# Minibinder design against a Bacteriovoracaceae transposase family protein

The target is a transposase family protein from a Bacteriovoracaceae bacterium, possibly a single domain of it.

Target sequence: MDRPAPLIAKGPNEIWSWDITYMKGPIRGQFYYLYLFMDIFSRKIVRHEVFELESMELSAEIVDKICKMEKIKKGQIILHSDNGGPMKGATMLATLQELGVMPSFSKAVS

Starting binder, the initial reference: MLVFIQKNGKGTFSDDDYIVEIDENDVLYIYKRDDKDNPIAKYDLKKIPGAMVLTSDKGVMVQLPNGDVIIALDDILQ

Folding the sequences together gives this model.
Amino acid sequence: MDRPAPLIAKGPNEIWSWDITYMKGPIRGQFYYLYLFMDIFSRKIVRHEVFELESMELSAEIVDKICKMEKIKKGQIILHSDNGGPMKGATMLATLQELGVMPSFSKAVS
Amino acid sequence: MLVFIQKNGKGTFSDDDYIVEIDENDVLYIYKRDDKDNPIAKYDLKKIPGAMVLTSDKGVMVQLPNGDVIIALDDILQ
């Protein structure tokens, strides 16, 4: 059985994983989105952000901000997601292309 | 349990070495997994105005008004 090659980081700032976690706030009926970016090699949280909404534009803004703060060079980073929804949006893909960030997904949607 | 603690802009990450609990009085405790008699940190959230506590079935995030952050989540798919 042939498998795709696994993503293997050999040092920090090579592969980041990210996801959005749905959280309850202090007021009943209020919900928040926790954005977590993790470096797979070091297992450190690179960035966390909390917002009251989820959108393709916001996700792209967060990624752009993180890459600038971490001084990521073009071609340096693969950004991995188990759920491709926000990452497959046109705004996000354009942002990743401009930053030189390679997208990666656990599961193909076809 | 993944535990992330950020203090003064520096994060400390743990995979399965720490336990984070919030009791009925909104006191957050951090323990080493093998030493629950001696918490390594304690935060009385009612005495910290502006503390934000977010919860889910996977765990908790607390953001303190000074910018310190505690995130403790089970079963993170990454």

Every structure and every effect on binding described here comes from computation, not experiment.

Mutant 1. L54Y+I71V+L77A. Binder L54, on strand 6, lies against target M23, Y32 and V50; I71, on strand 8, meets target H48; and loop residue L77 grazes target D19. Relative to the reference, the mutations make a poorer predicted binder. The complex cannot be modelled reliably. Trimming two hydrophobic side chains may cost packing, or the tyrosine hydroxyl may suit its mostly nonpolar site badly.

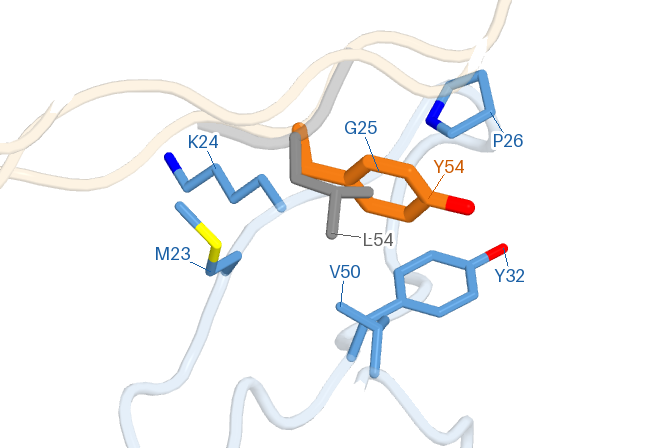
L54Y near target M23, Y32 and V50, with the old side chain gray, the new one orange and target residues blue. Here and below, any dashes link polar atoms that lie close in one sampled model; the text follows the consensus of the predictions, so the two can differ.

Mutant 2. L54V+M61W. Binder L54 covers target M23, Y32 and V50, while M61, on strand 7, touches target L34 and V50. The pair seems to hurt predicted binding badly. No dependable placement emerges, but a short valine beside a bulky tryptophan could leave a gap and a clash on the same hydrophobic patch.

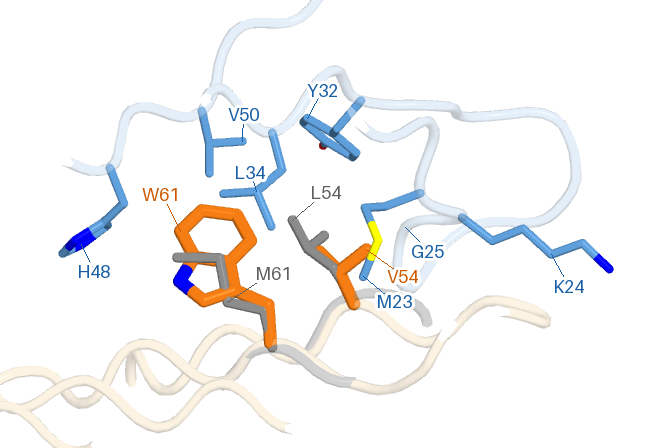
M61W and L54V, laid onto the reference pose, near target M23, Y32, L34 and V50.

Mutant 3. I71Y+Q78E. Binder I71 rests on target H48, and the terminal Q78 brushes target D82. With these mutations, modelled binding appears diminished. The binding mode is uncertain. The glutamate may be repelled by D82, or the tyrosine may bury its hydroxyl without a partner.

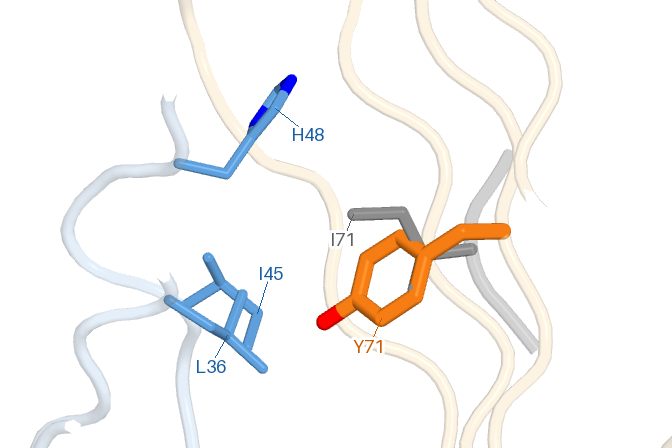
I71Y near target L36, I45 and H48.

Mutant 4. G59W+V69S. Binder G59 sits in a loop at the edge of target M23, and V69, on strand 8, contacts target H48. According to the structural model, the pair greatly decreases binding. There is no trustworthy complex to inspect. Tryptophan may strain a loop that relies on glycine's flexibility, and serine offers H48 less nonpolar surface.

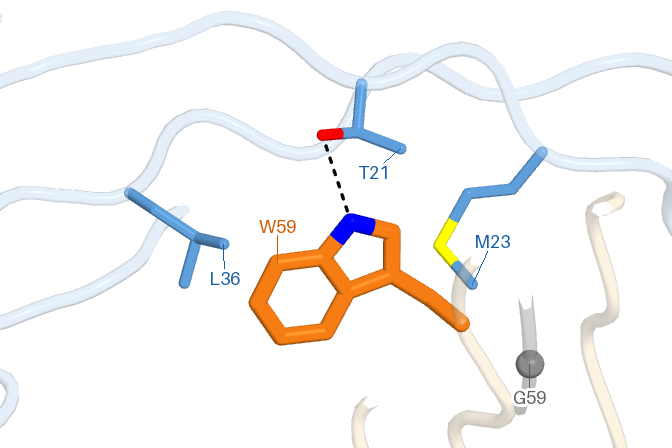
G59W near target T21, M23 and L36.

Mutant 5. F4Y+M61Y+I71F. Binder F4, on strand 1, touches target I45; M61 touches target L34 and V50; and I71 touches target H48. Relative to the reference, this is a better predicted binder, and it becomes the new reference. Y4 now reaches H48 as well as I45. Y61 keeps L34 and V50, adds M23 and hydrogen-bonds to H48, while F71 settles against L36 and I45. Elsewhere, binder Q6 gains a hydrogen bond to target H48, and binder L77 meets target W18. The rings probably cover the hydrophobic sheet more fully while giving the histidine a polar partner, though their separate contributions are unknown.

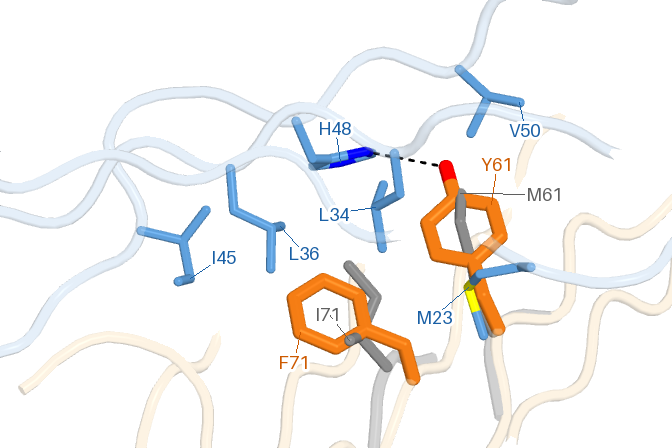
M61Y and I71F among target M23, L34, L36, I45, H48 and V50.

Mutant 6. Y4H+L54P. Binder Y4 lies across target I45 and H48, and L54 against target M23, Y32 and V50. The combination seems to hurt predicted binding severely. The model cannot place the binder with confidence. Proline tends to disrupt strands, and here it adjoins binder T55, whose backbone hydrogen-bonds to that of target K24. Histidine also offers I45 a smaller, more polar ring.

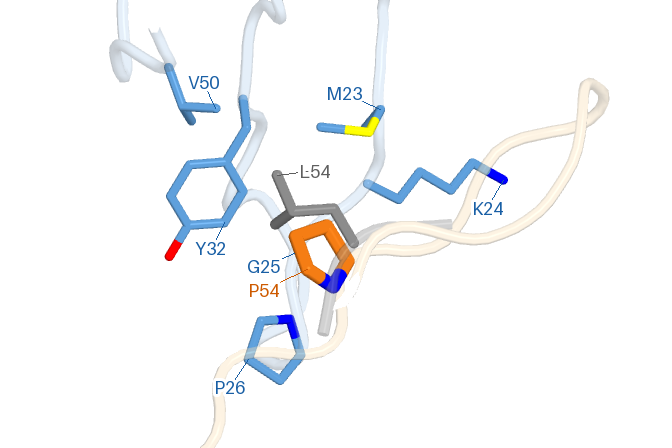
L54P near target M23, K24, Y32 and V50.

Mutant 7. L54Y+Y61R+I76S. Binder L54 and Y61 share target M23 and V50, with L54 also touching Y32, and Y61 touching L34 and hydrogen-bonding to H48. Binder loop residue I76 rests on target L36. In their presence, computed binding appears greatly diminished. The pose is unresolved, but all three mutations bring polar or charged groups to largely nonpolar surface, a plausible cause.

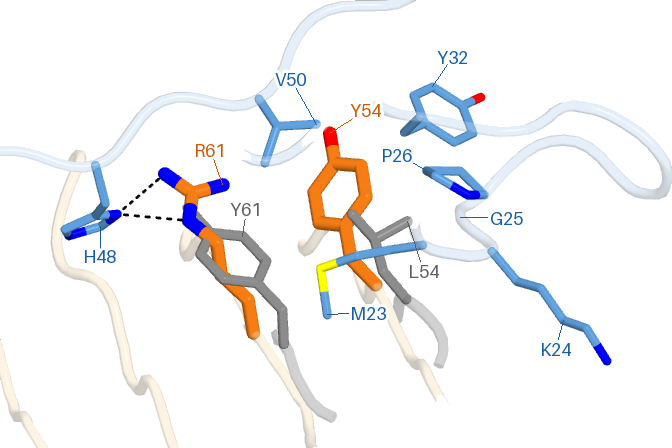
L54Y and Y61R near target M23, Y32, H48 and V50.

Mutant 8. F13I+L54F+L73F. Binder F13, on strand 2, has no persistent target contact in the reference. L54 meets target M23, Y32 and V50, and L73, on strand 8, skims target M23, L34 and L36. According to the model, the mutations increase binding, and all three pass into the reference. I13 engages target R43 and I45, and F73 sits against M23 and L34. F54 keeps the leucine's partners and extends to the target's G25–P26 loop. Its ring may fill this site without the burden of a hydroxyl, although neither phenylalanine nor tyrosine is tested alone here.

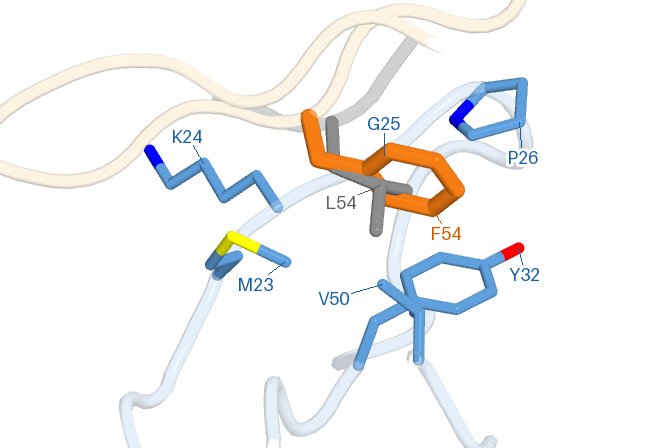
L54F beside target M23, G25, P26, Y32 and V50.

Mutant 9. Y18L+F73L. Binder Y18, on strand 3, makes no lasting target contact, and F73 lies against target M23 and L34. Relative to the reference, the pair gives a better predicted binder and is carried forward. L18 also stays clear of the target, and the restored L73 makes only glancing contact. Binder I13 gains target M38 and binder I76 gains target T21, while a salt bridge between binder D15 and target R43 disappears. The mutated residues' own contacts do not explain the gain; the smaller side chains may let the binder seat differently.

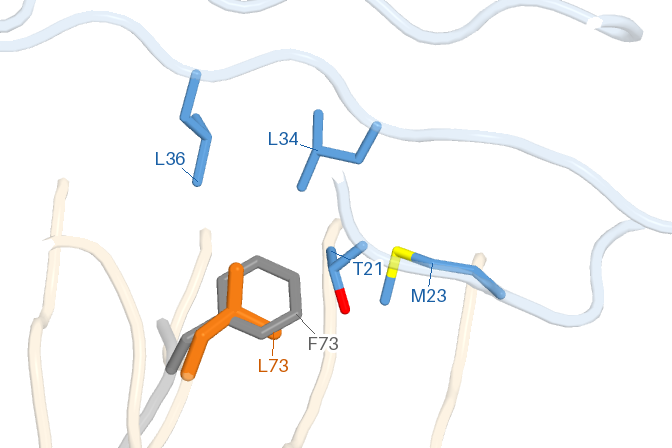
F73L near target T21, M23, L34 and L36.

Mutant 10. I13M+Q78N. Binder I13 touches target M38, R43 and I45, and Q78 brushes target D82. The change seems to hurt predicted binding. Binder M13 retains only I45, whereas N78 behaves much like the glutamine. That points to position 13, where a compact, β-branched isoleucine may fit better than a flexible methionine.

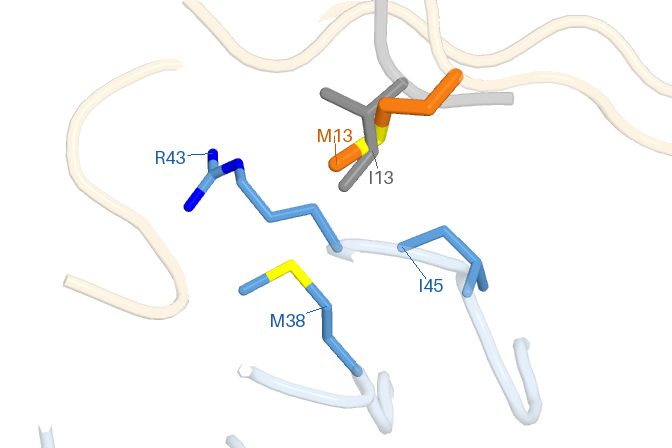
I13M near target M38, R43 and I45.

Mutant 11. V60I+Y61A. Binder V60, on strand 7, grazes target M23. Y61 spans target M23, L34, H48 and V50 and hydrogen-bonds to H48. With these mutations, modelled binding appears sharply diminished. I60 remains marginal, and A61 reaches only M23. Binder Y4 also loses target H48, and binder F71 loses target I45. Removing the tyrosine probably hollows out the middle of the interface and unsettles the neighbouring rings.

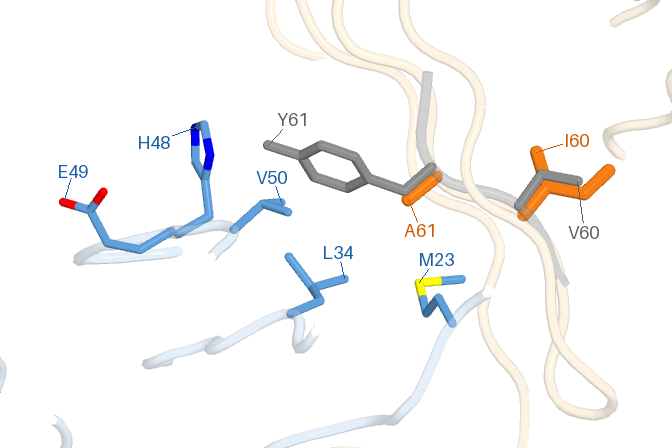
Y61A and V60I near target M23, L34, H48 and V50.

Mutant 12. Y4F+F54L+I76K. Binder Y4 contacts target I45 and H48; F54 covers target M23, G25, P26, Y32 and V50; and I76 lies on target D19, T21 and L36. According to the model, the set strongly decreases binding. F4 keeps the tyrosine's partners, but L54 falls short of G25 and P26, and K76 only skims D19 and T21. Binder I13 loses target M38 and R43, and binder M52 loses target P26. A new contact from binder L2 to target M38 and the return of the D15–R43 salt bridge do not compensate. Lost packing at 54 and 76 is the likely cause, and the lysine forms no salt bridge with D19 to offset it.

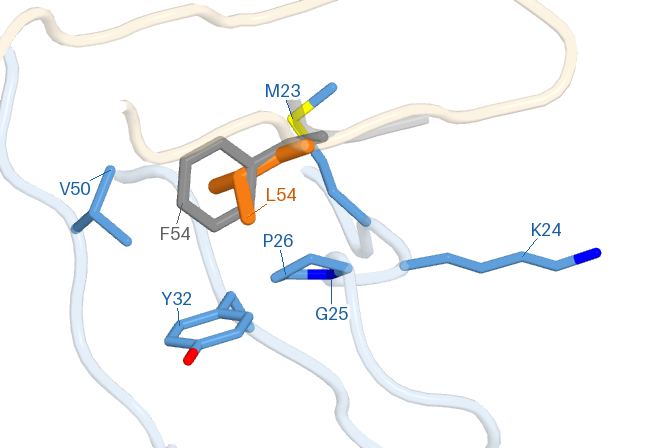
F54L beside target M23, G25, P26, Y32 and V50.

Mutant 13. F54Q+Y61M. The two binder rings share target M23 and V50, with F54 extending to G25, P26 and Y32, and Y61 to L34 and H48. Relative to the reference, the result is a much poorer predicted binder. No reliable arrangement is found. Glutamine is probably too polar for its site, and methionine cannot reproduce the tyrosine's hydrogen bond to H48.

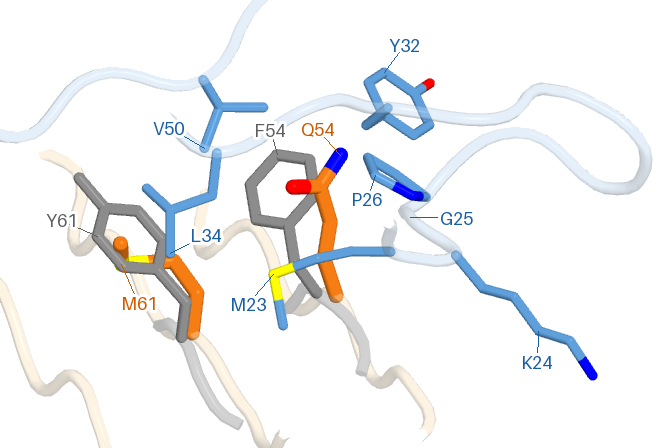
F54Q and Y61M, laid onto the reference pose, near target M23, P26, Y32, L34 and V50.

Mutant 14. Y4D+F54M+Y61A. Binder Y4 touches target I45 and H48, F54 occupies the site around target P26 and Y32, and Y61 bridges target M23, L34, H48 and V50. The set seems to hurt predicted binding greatly. The binder shifts: M54 misses G25 and P26, A61 hardly reaches M23, and I13 loses target M38, R43 and I45. Binder D4 and Q6 both touch target I45 and hydrogen-bond to its backbone, and binder L2 meets target M38. These gains apparently cannot replace the surface the aromatic rings cover.

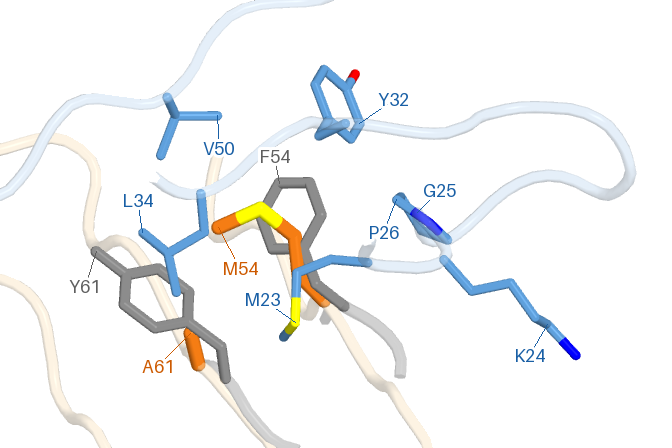
F54M and Y61A near target M23, P26, Y32, L34 and V50.

Mutant 15. S56M+I76R. Binder S56, on strand 6, touches target M23, and I76 rests on target D19, T21 and L36. In their presence, computed binding appears much diminished. M56 adds target T21 and binder F71 adds target L34, but R76 holds no stable contact. Binder I13 loses target M38, R43 and I45, even as the D15–R43 salt bridge returns. As with lysine, a long charged residue at 76 seems a poor substitute for isoleucine, though the larger M56 may also displace the binder.

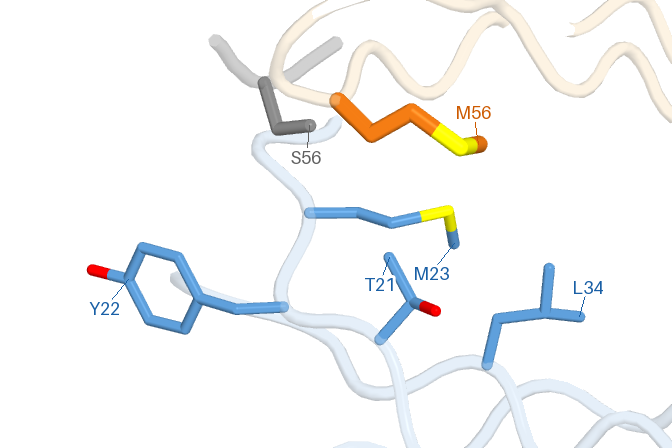
S56M near target T21, Y22, M23 and L34.

Mutant 16. G59V+L77W+Q78L. Binder G59 grazes target M23, L77 nestles among target S17, W18, L36 and M38, and Q78 brushes target D82. According to the model, the mutations markedly decrease binding. V59 presses on M23, but W77 trades S17, W18 and M38 for D19, and L78 has no regular partner. Binder I13 loses target M38 and R43, and binder I76 loses target D19, although binder L73 gains target L36 and the D15–R43 salt bridge reappears. Tryptophan may be too large for the leucine's niche, and valine may strain the loop at 59.

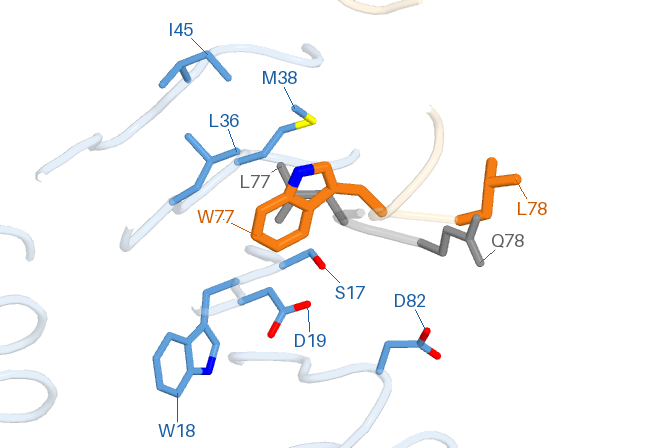
L77W and Q78L near target S17, W18, D19, L36, M38 and D82.

Mutant 17. I13L+K58R+G59R. Binder I13 contacts target M38, R43 and I45, while loop residues K58 and G59 lightly touch target T21 and M23, respectively. Relative to the reference, this is a far poorer predicted binder. Its position on the target is too uncertain to show why. Losing the loop glycine or the β-branched shape at 13 would each fit the other mutants at those positions.

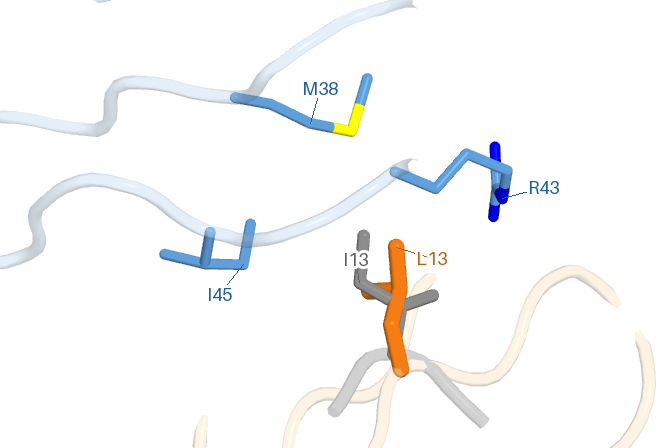
I13L, laid onto the reference pose, near target M38, R43 and I45.

The best design is mutant 9, which differs from the start by F4Y+F13I+Y18L+L54F+M61Y+I71F. It is predicted to bind far better than the starting binder, and its interface is modelled with confidence.

Final sequence: MLVYIQKNGKGTISDDDLIVEIDENDVLYIYKRDDKDNPIAKYDLKKIPGAMVFTSDKGVYVQLPNGDVIFALDDILQ

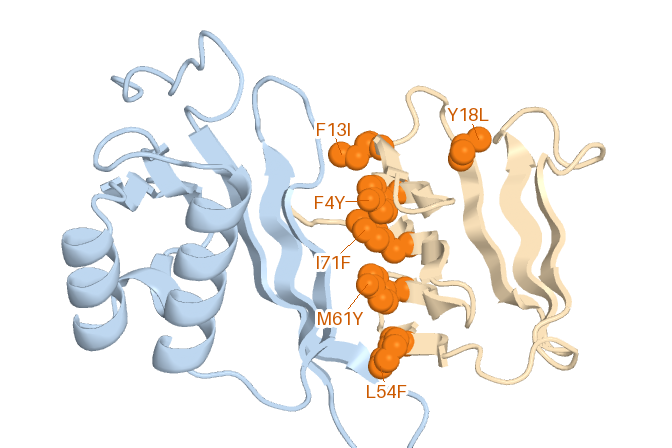
The final complex, with the target pale blue, the binder pale orange and the side chains that differ from the start as orange spheres.

The predictions favor a binder that covers the target's hydrophobic sheet with aromatic rings while pairing the backbone of binder T55 with target K24. Binder position 61 does best as tyrosine, spanning target M23, L34 and V50 and hydrogen-bonding to H48. Position 54 does best as phenylalanine, reaching from target Y32 to the G25–P26 loop. Binder Y4 and F71 cover target I45 and H48, with binder V69 and a hydrogen bond from Q6 adding to the contact around H48.

At the edges, the predictions favor medium-sized aliphatic residues on the binder: I13 against target M38, R43 and I45; I76 against target D19, T21 and L36; and L77 against target S17, W18, L36 and M38. Leucine suffices at 73, and every mutant replacing binder G59 fares much worse in the model.

They argue against small or charged residues at 61, polar residues or proline at 54, polar or charged residues at 76, and tryptophan at 59, 61 or 77. The salt bridge from binder D15 to target R43 does not appear worth trading packing for. Because every mutant combines several mutations, each of these preferences is an inference.